Interviewer: One leucine on this target, a DinB family protein from Actinomycetes, sits where our nanobody's CDR1 and CDR3 loops converge.

The target sequence is: MVAESGSGSGTGADDVVDPEKDLLNRYLRKARRELLGTLDGLSEEEVRRPVVRTGTNLLGLVKHVASVEIEYFGLVFGRPGPALPWMDDREETNADMWVPADVPRTDVLALQARSVVIAEATIAELPLDAVGLVPWWGDRGDVTLRQVLVHVIAEVARHAGHADVVRELLDGRAGHGDGNLAPLDDDAWAVHRARLADAATEAGRRWPGGPDSGGFDGSDESDGGAA

The starting nanobody is: QVQLQESGGGLVQPGGSLRLSCAASGFISSNSILSWVRQAPGEGREWVSSIITQNGSTFYAKSVKGRFTIARDNVKNTLYLLMDSLKSDDTAVYYCAKYEYSGYKPTDSWGQGTQVTVSS

Computed backbone of the complex, before any changes:
Amino acid sequence: MVAESGSGSGTGADDVVDPEKDLLNRYLRKARRELLGTLDGLSEEEVRRPVVRTGTNLLGLVKHVASVEIEYFGLVFGRPGPALPWMDDREETNADMWVPADVPRTDVLALQARSVVIAEATIAELPLDAVGLVPWWGDRGDVTLRQVLVHVIAEVARHAGHADVVRELLDGRAGHGDGNLAPLDDDAWAVHRARLADAATEAGRRWPGGPDSGGFDGSDESDGGAA
Amino acid sequence: QVQLQESGGGLVQPGGSLRLSCAASGFISSNSILSWVRQAPGEGREWVSSIITQNGSTFYAKSVKGRFTIARDNVKNTLYLLMDSLKSDDTAVYYCAKYEYSGYKPTDSWGQGTQVTVSS
């Protein structure tokens, strides 16, 4: 990564003393690492392979998240960034969610590295209450850096979770988080899954009416935007 | 199609001041970001300052914050950069730029640039 190594003064006193900003940025960095780690050890074909109906794939998720970060930390705060032609749904639907064969993984990783430089600069230089604009959010479009940080953390973390499941479908590995998985071998996992399948079948027999549940109705902040 | 024309550059002593202007011909939508970008010899472009047309929010690169002021005159359709406390490191060609969202991608228009030279 090209970022911060040796390029200038170390920590400025102003940059070090905002513990809320430091906390938020640590969570964003964690979510990025978890997403990127799902690529480890996979071939060019594997990182692009569609294993679910919508075609969600690992390298596409990295491209998408990098593009989202460029928009929310760059353009939202008046900082121009690179063109993102794949973000225009009018030209091609879902172009931001996959990588054409003639684009190597290294170009996507370079885009992601650039997105981190842009995001880190904005986070370092603006106060949390700085106001930007998300024009596709309509009358909620005036946003603070704090709100953008929370929004992007949730976005990247959600996609890291998607990537973990896609990775598991590719090669059986559940990602490289903090080692929360039970240390079971393949036979023990198969026994566990069979027990779960039996319980699911029995629950379906026992409670066939499921649609009457009073499930949580999450409020919708989406505006049809990039994320 | 908007066309952008920068003016107001010149030679100035360290510690001096300049005001750059960018006249726009054509419509500038409320969904635009107006920016100043500079390029020193042999270097890449460096973003300097922006104003968001819809809500008037202003932003500054760390290297110029507290010394430069961006402003817009909607009646004259003109963007300004007031530069105070100029340093030799501010020597560059300064460009005015308009960006707007088109869905999830920005589009841009650029001016031709105006030279600012800070030397004793």
């Amino acid at each position: 990564m090209v970022a911060e190594s040796g390029s200038g003064s170390g920590t400025g006193a102003d940059d070090v003393v905002d513990p809320e900003k430091d906390l938020l940025n640590r969570y964003l960095r964690k979510a990025r690492r978890e997403l990127l780690g799902t690529l480890d050890g996979l071939s060019e074909e594997e990182v692009r392979r569609p294993v679910v109906r919508t075609g969600t794939n690992l390298l596409g998720l990295v491209k998408h998240v990098a593009s989202v970060e460029i928009e929310y930390f760059g353009l939202v705060f008046g900082r121009p960034g690179p063109a993102l032609p794949w973000m225009d749904d009018r030209e091609e639907t879902n172009a931001d969610m996959w990588v054409p064969a003639d684009v190597p993984r290294t170009d996507v990783l370079a885009l992601q590295a650039r997105s981190v430089v842009i995001a880190e600069a904005t986070i370092a230089e603006l106060p949390l209450d700085a106001v930007g604009l998300v024009p596709w959010w309509g009358d909620r479009g005036d946003v603070t850096l704090r709100q953008v940080l929370v929004h992007v953390i949730a976005e990247v973390a959600r996609h890291a979770g998607h990537a973990d499941v896609v990775r598991e479908l590719l090669d059986g590995r559940a990602g490289h988080g903090d080692g929360n998985l039970a240390p079971l071998d393949d036979d023990a996992w198969a026994v566990h899954r069979a027990r779960l399948a039996d319980a699911a079948t029995e629950a379906g027999r026992r409670w066939p009416g499921g649609p009457d549940s009073g499930g949580f109705d999450g409020s919708d902040e989406s505006d049809g935007g990039a994320a | 199609q908007v066309q952008l024309q920068e003016s107001g550059g010149g030679l100035v002593q360290p510690g001096g001041s300049l005001r750059l202007s960018c006249a726009a011909s054509g419509f500038i939508s409320s969904n635009s970001i107006l920016s100043w970008v500079r390029q020193a010899p042999g270097e890449g472009r460096e973003w300097v300052s922006s104003i968001i047309t819809q809500n008037g929010s202003t932003f500054y690169a760390k290297s110029v914050k507290g010394r430069f002021t961006i402003a817009r005159d909607n009646v004259k359709n003109t963007l300004y950069l007031l530069m105070d406390s100029l340093k030799s490191d501010d020597t560059a060609v300064y460009y005015c730029a308009k960006y707007e969202y088109s869905g999830y991608k920005p589009t841009d228009s650029w001016g031709q640039g105006t030279q600012v030279t800070v030397s004793s």

How do they meet?

Designer: Every structure and outcome here is computed, with nothing measured. Numbering runs sequentially along each chain, without an antibody scheme. That leucine is target L75, touched by binder I33, Y101 and P106. CDR2 lies along target V131 to L133 and reaches D142, while framework W47 rests on target R79 and P80. Each trial alters the parent, meaning the best design so far.

Interviewer: Would S50K with Y104R be a step backward for this binder?

Designer: Yes, predicted binding worsens greatly. Binder S50 hydrogen-bonds to the backbone of target G78, and binder Y104 rests on target M87. The variant has no reliable placement. Long, charged side chains may suit these spots poorly, but I cannot separate the swaps.

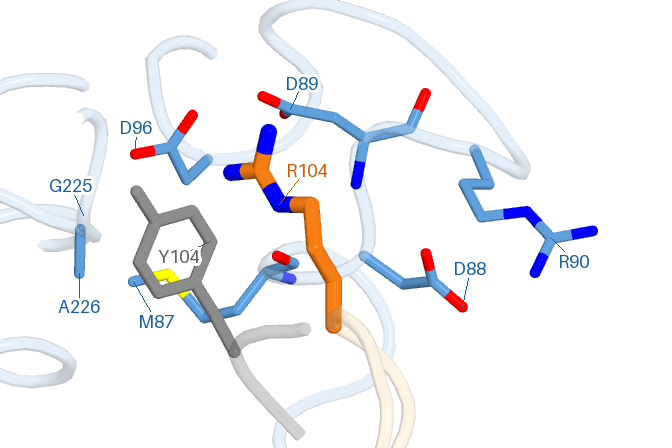
Binder Y104R is shown with the old side chain gray, the new one orange, and target residues, including M87, D88 and R90, blue. The close-ups each come from a single predicted structure, whose polar contacts are dashed; the text follows the consensus of the predictions, so the two can differ.

Interviewer: Does Y104P alone improve binding?

Designer: No, the prediction is a large regression, with no dependable pose. Proline removes the aromatic ring lying against target M87 and constrains the CDR3 backbone; either could matter.

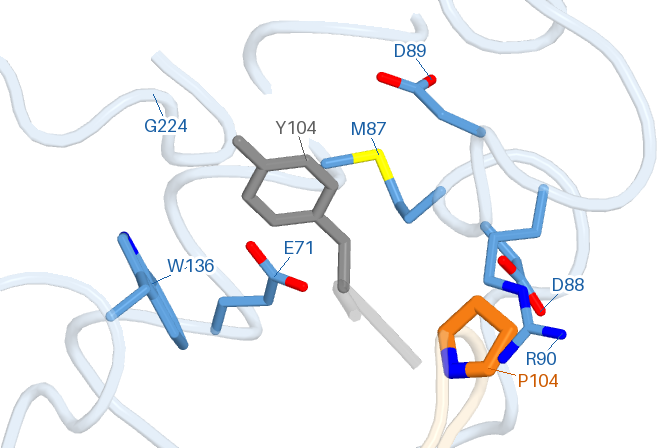
Binder Y104P appears with target M87, D88 and W136.

Interviewer: How do Y101L and Y104F together alter recognition of the target?

Designer: Modelled recognition worsens sharply. Binder Y101 touches target L75 and P135 and hydrogen-bonds to the L75 backbone. Both swaps remove a hydroxyl, and leucine also gives up the ring. The new contacts are too uncertain to show which loss matters.

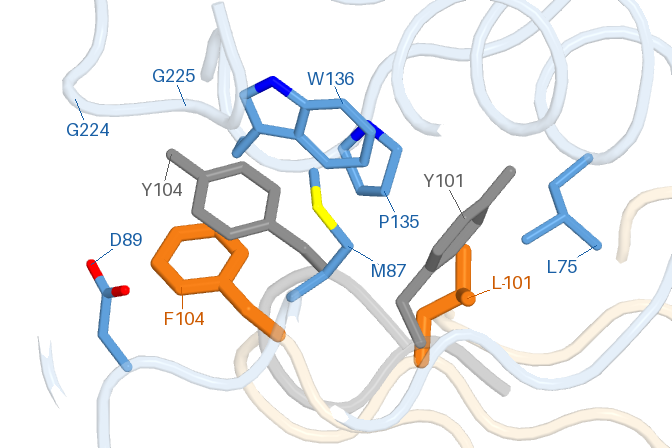
Binder Y101L and Y104F appear with target L75, M87 and P135.

Interviewer: Would Y101D be a step backward?

Designer: Yes, a long one in predicted binding, and no clear pose emerges. Aspartate is short and charged, so it probably cannot replace tyrosine against the nonpolar target L75 and P135.

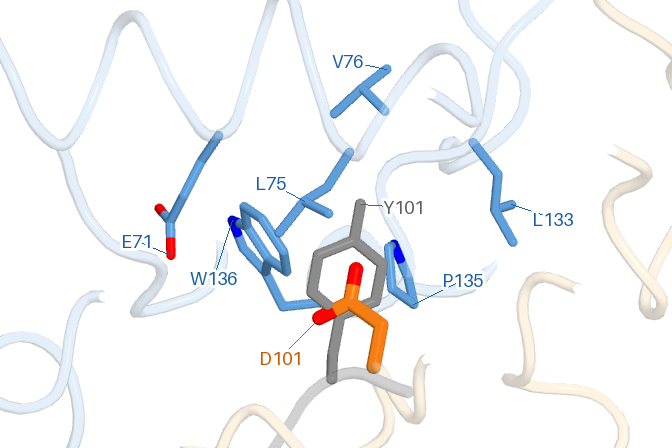
Binder Y101D is drawn with target E71, L75 and P135.

Interviewer: Is N55R with S102H an improvement?

Designer: No, binding is expected to fall steeply. Binder N55 hydrogen-bonds to target D142, while binder S102 only grazes target D88. Both replacements are bulkier and might crowd the interface, though no trustworthy pose confirms that.

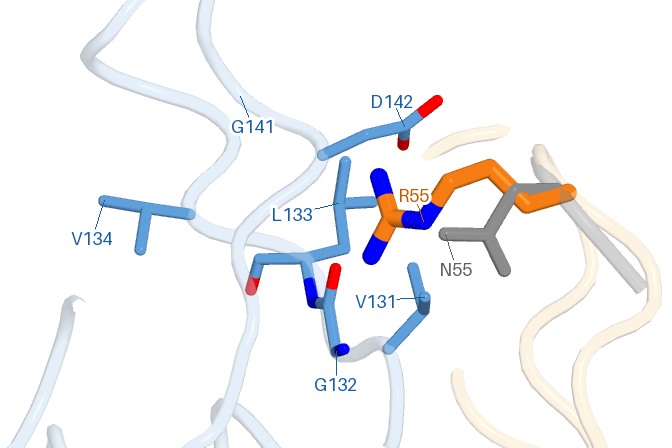
Binder N55R appears with target G132, L133 and D142.

Interviewer: What does G103V do to recognition?

Designer: It becomes much worse in the prediction. Binder G103 hardly meets target W136 and the variant cannot be placed reliably, so contacts don't explain this. Perhaps CDR3 needs a backbone shape that glycine adopts more easily than branched valine.

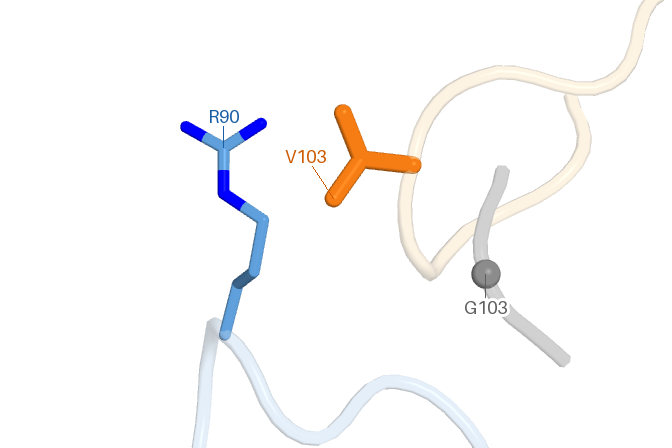
Binder G103V is shown with target R90.

Interviewer: Would I52M with Y101R set the binder back?

Designer: Yes, computed binding is far weaker, and the pose is unresolved. Binder I52 sits against target G132 and L133, where flexible methionine may fit less snugly. Arginine would bring charge toward target L75 and P135. Either swap could be responsible.

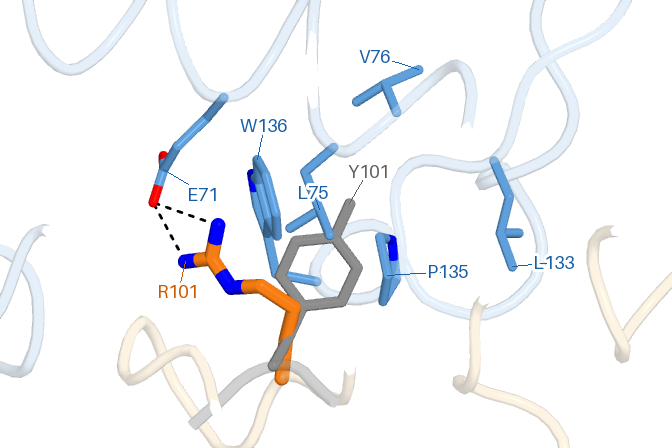
Binder Y101R appears with target L75, P135 and W136.

Interviewer: Does Y101M with Y104F improve matters?

Designer: No, a large regression is predicted, without a credible pose. Both side chains are hydrophobic, so greasiness alone seems insufficient to replace the tyrosines against target L75, P135 and M87.

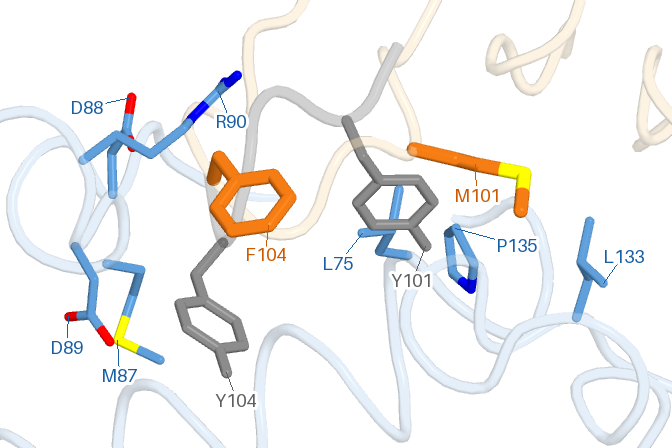
Binder Y101M and Y104F are drawn with target L75, M87 and P135.

Interviewer: How does K105L change recognition?

Designer: Predicted recognition deteriorates badly. Binder K105, in CDR3, merely brushes target P85, and the leucine variant has no settled placement. The swap removes a positive charge, but the contacts offer no clear explanation.

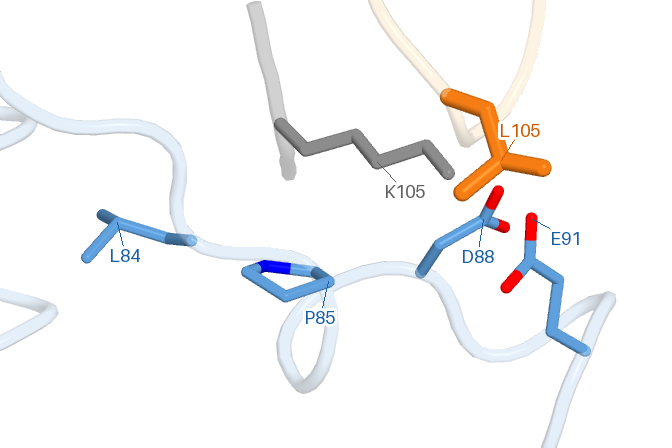
Binder K105L appears with target L84, P85 and D88.

Interviewer: Would F59I be a step backward?

Designer: Yes, modelled binding worsens greatly, leaving the pose uncertain. Binder F59, in CDR2, nestles against target F77 and L126. Smaller, branched isoleucine probably cannot cover that hydrophobic patch as a flat ring does.

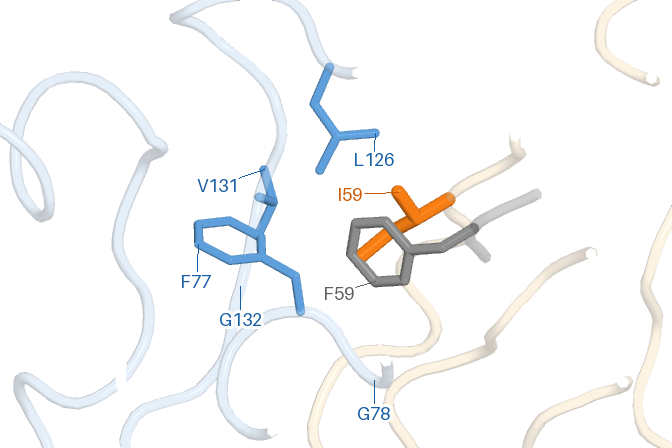
Binder F59I is shown with target F77, G78 and L126.

Interviewer: Does Y104T represent an improvement?

Designer: No, expected binding drops severely, with no convincing pose. Threonine keeps a hydroxyl but probably lacks the reach to cover target M87. The starting design remains the parent.

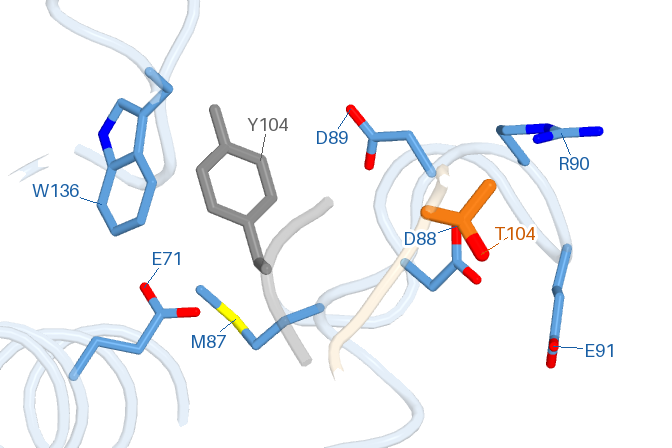
Binder Y104T appears with target M87, R90 and W136.

Interviewer: How does Q54R alter recognition?

Designer: Predicted recognition improves greatly. Binder Q54, in CDR2, leans on target L133. Arginine keeps that contact, hydrogen-bonds to the backbone of target G138 and forms a salt bridge with target D142, so its length and charge seem well matched here. Elsewhere, binder Y104 gains hydrogen bonds to the target backbone at I70 and L75, and packing against G74. This becomes the parent.

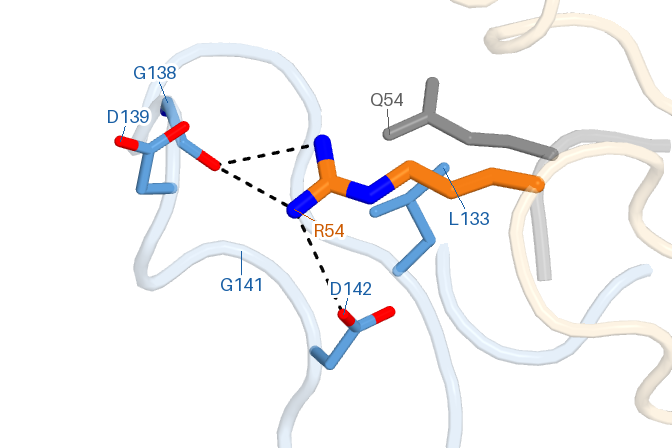
Binder Q54R is drawn with target L133, G138 and D142.

Interviewer: Would F59Y with Y104H be a step backward from there?

Designer: Yes, predicted binding is far worse, and the pose shifts. Binder Y59 retains target F77 and L126, adding contact with A130 and a hydrogen bond to the V131 backbone. But the parent's Y104 bonds to the target backbone at I70, L75 and R79, amid packing that includes G74, P82 and L84; histidine just rests on target W136. Binder K105 gains contact with target D88, while binder I33, R54 and N55 lose contacts with target L75, L133 and G132, respectively. I suspect the histidine, though this trial doesn't isolate it.

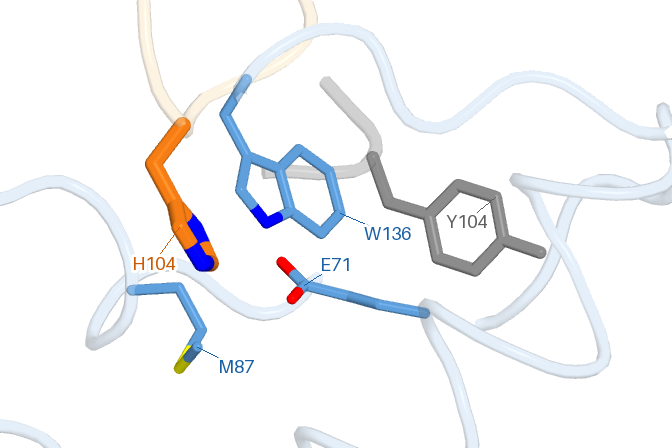
Binder Y104H appears with target E71, M87 and W136.

Interviewer: Does T53V with K105Y improve binding?

Designer: Yes, an improvement is predicted. Binder position 53 makes no lasting target contact as either residue. In this parent, K105 forms a salt bridge with target D88 but lies near the positive target R90. Tyrosine instead lies against target L84 and D88, possibly relieving repulsion.

Binder W47 and R54 gain hydrogen bonds to the target backbone at G78 and D139, respectively, and binder Y101 reaches target W136, although binder Y104 lets go of target I70 and G74. Neither swap earns the credit alone, and both carry forward.

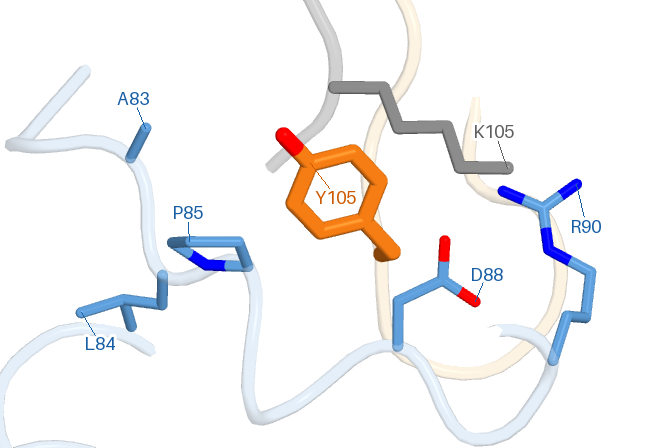
Binder K105Y is shown with target L84, D88 and R90.

Interviewer: What does P106R do to recognition?

Designer: Modelled recognition improves. Binder P106 touches target L75; arginine preserves that contact and adds a hydrogen bond to the backbone of target G81. Its long stem can plausibly do proline's packing while its tip donates a bond that proline cannot. Binder Y104 also regains target M87. The parent now includes R106.

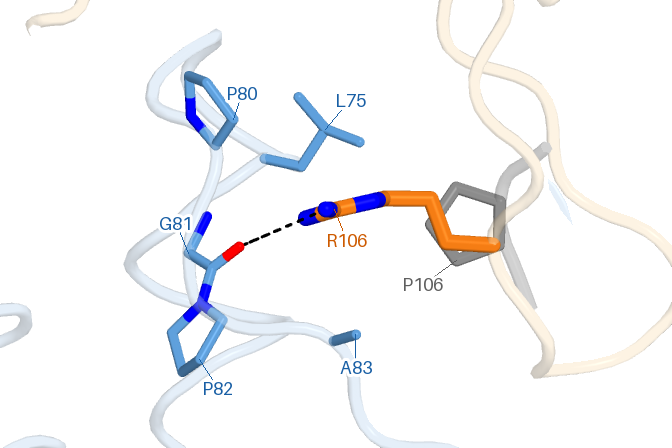
Binder P106R appears with target L75, P80 and G81.

Interviewer: Would F59Y by itself be a step backward?

Designer: Yes, computed binding worsens. Tyrosine keeps target F77 and L126 and hydrogen-bonds to the backbone of target V131, but loses phenylalanine's contact with target G78. The new bond may not repay the cost of taking a hydroxyl out of water and disturbing the packing. Binder F59 stays.

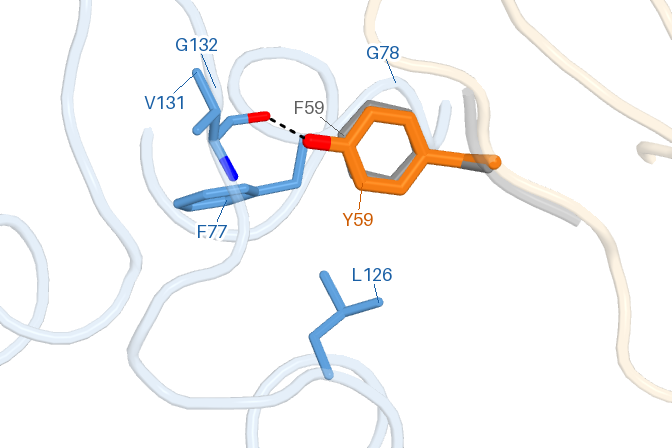
Binder F59Y is drawn with target F77, G78, L126 and V131.

Interviewer: Which design ranks highest overall?

Designer: The one carrying T53V, Q54R, K105Y and P106R. It has a confidently modelled interface and is predicted to bind far better than the start.

Its sequence is: QVQLQESGGGLVQPGGSLRLSCAASGFISSNSILSWVRQAPGEGREWVSSIIVRNGSTFYAKSVKGRFTIARDNVKNTLYLLMDSLKSDDTAVYYCAKYEYSGYYRTDSWGQGTQVTVSS

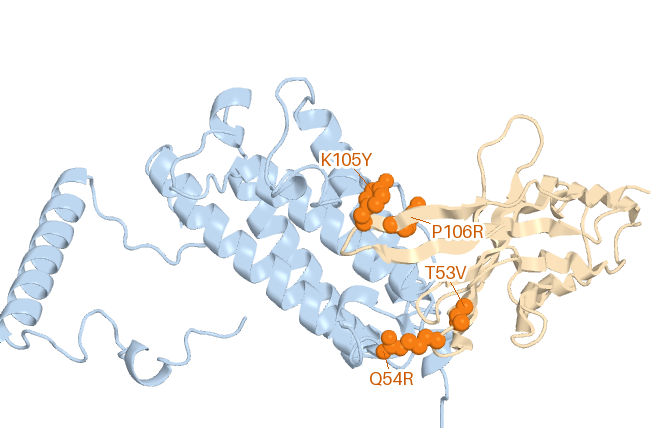
The whole final complex shows the target in pale blue and the binder in pale orange, with side chains that differ from the start as orange spheres.

Interviewer: So what does this target want from a binder?

Designer: The predictions favor nonpolar packing bordered by hydrogen bonds to the target's backbone. In CDR2, the clearest preference is arginine at 54, reaching target D142 and the neighbouring loop. Phenylalanine at binder 59 suits target F77 and L126 better than isoleucine or tyrosine. Binder I52 covers target G132 and L133, while small polar S50, N55 and S57 join framework W47 in supplying hydrogen bonds, though none of these is varied alone.

In CDR3, they favor tyrosine at 101 against target L75, P135 and W136, glycine at 103, and tyrosine at 104 against target M87 and W136. Arginine at binder 106 combines packing with a backbone bond, and tyrosine at 105 is favored in company with valine at 53.

They argue against aspartate at binder 101, valine at 103, small replacements at 104 and leucine at 105. They also caution against assuming that an extra hydrogen bond helps when it comes at the expense of existing packing.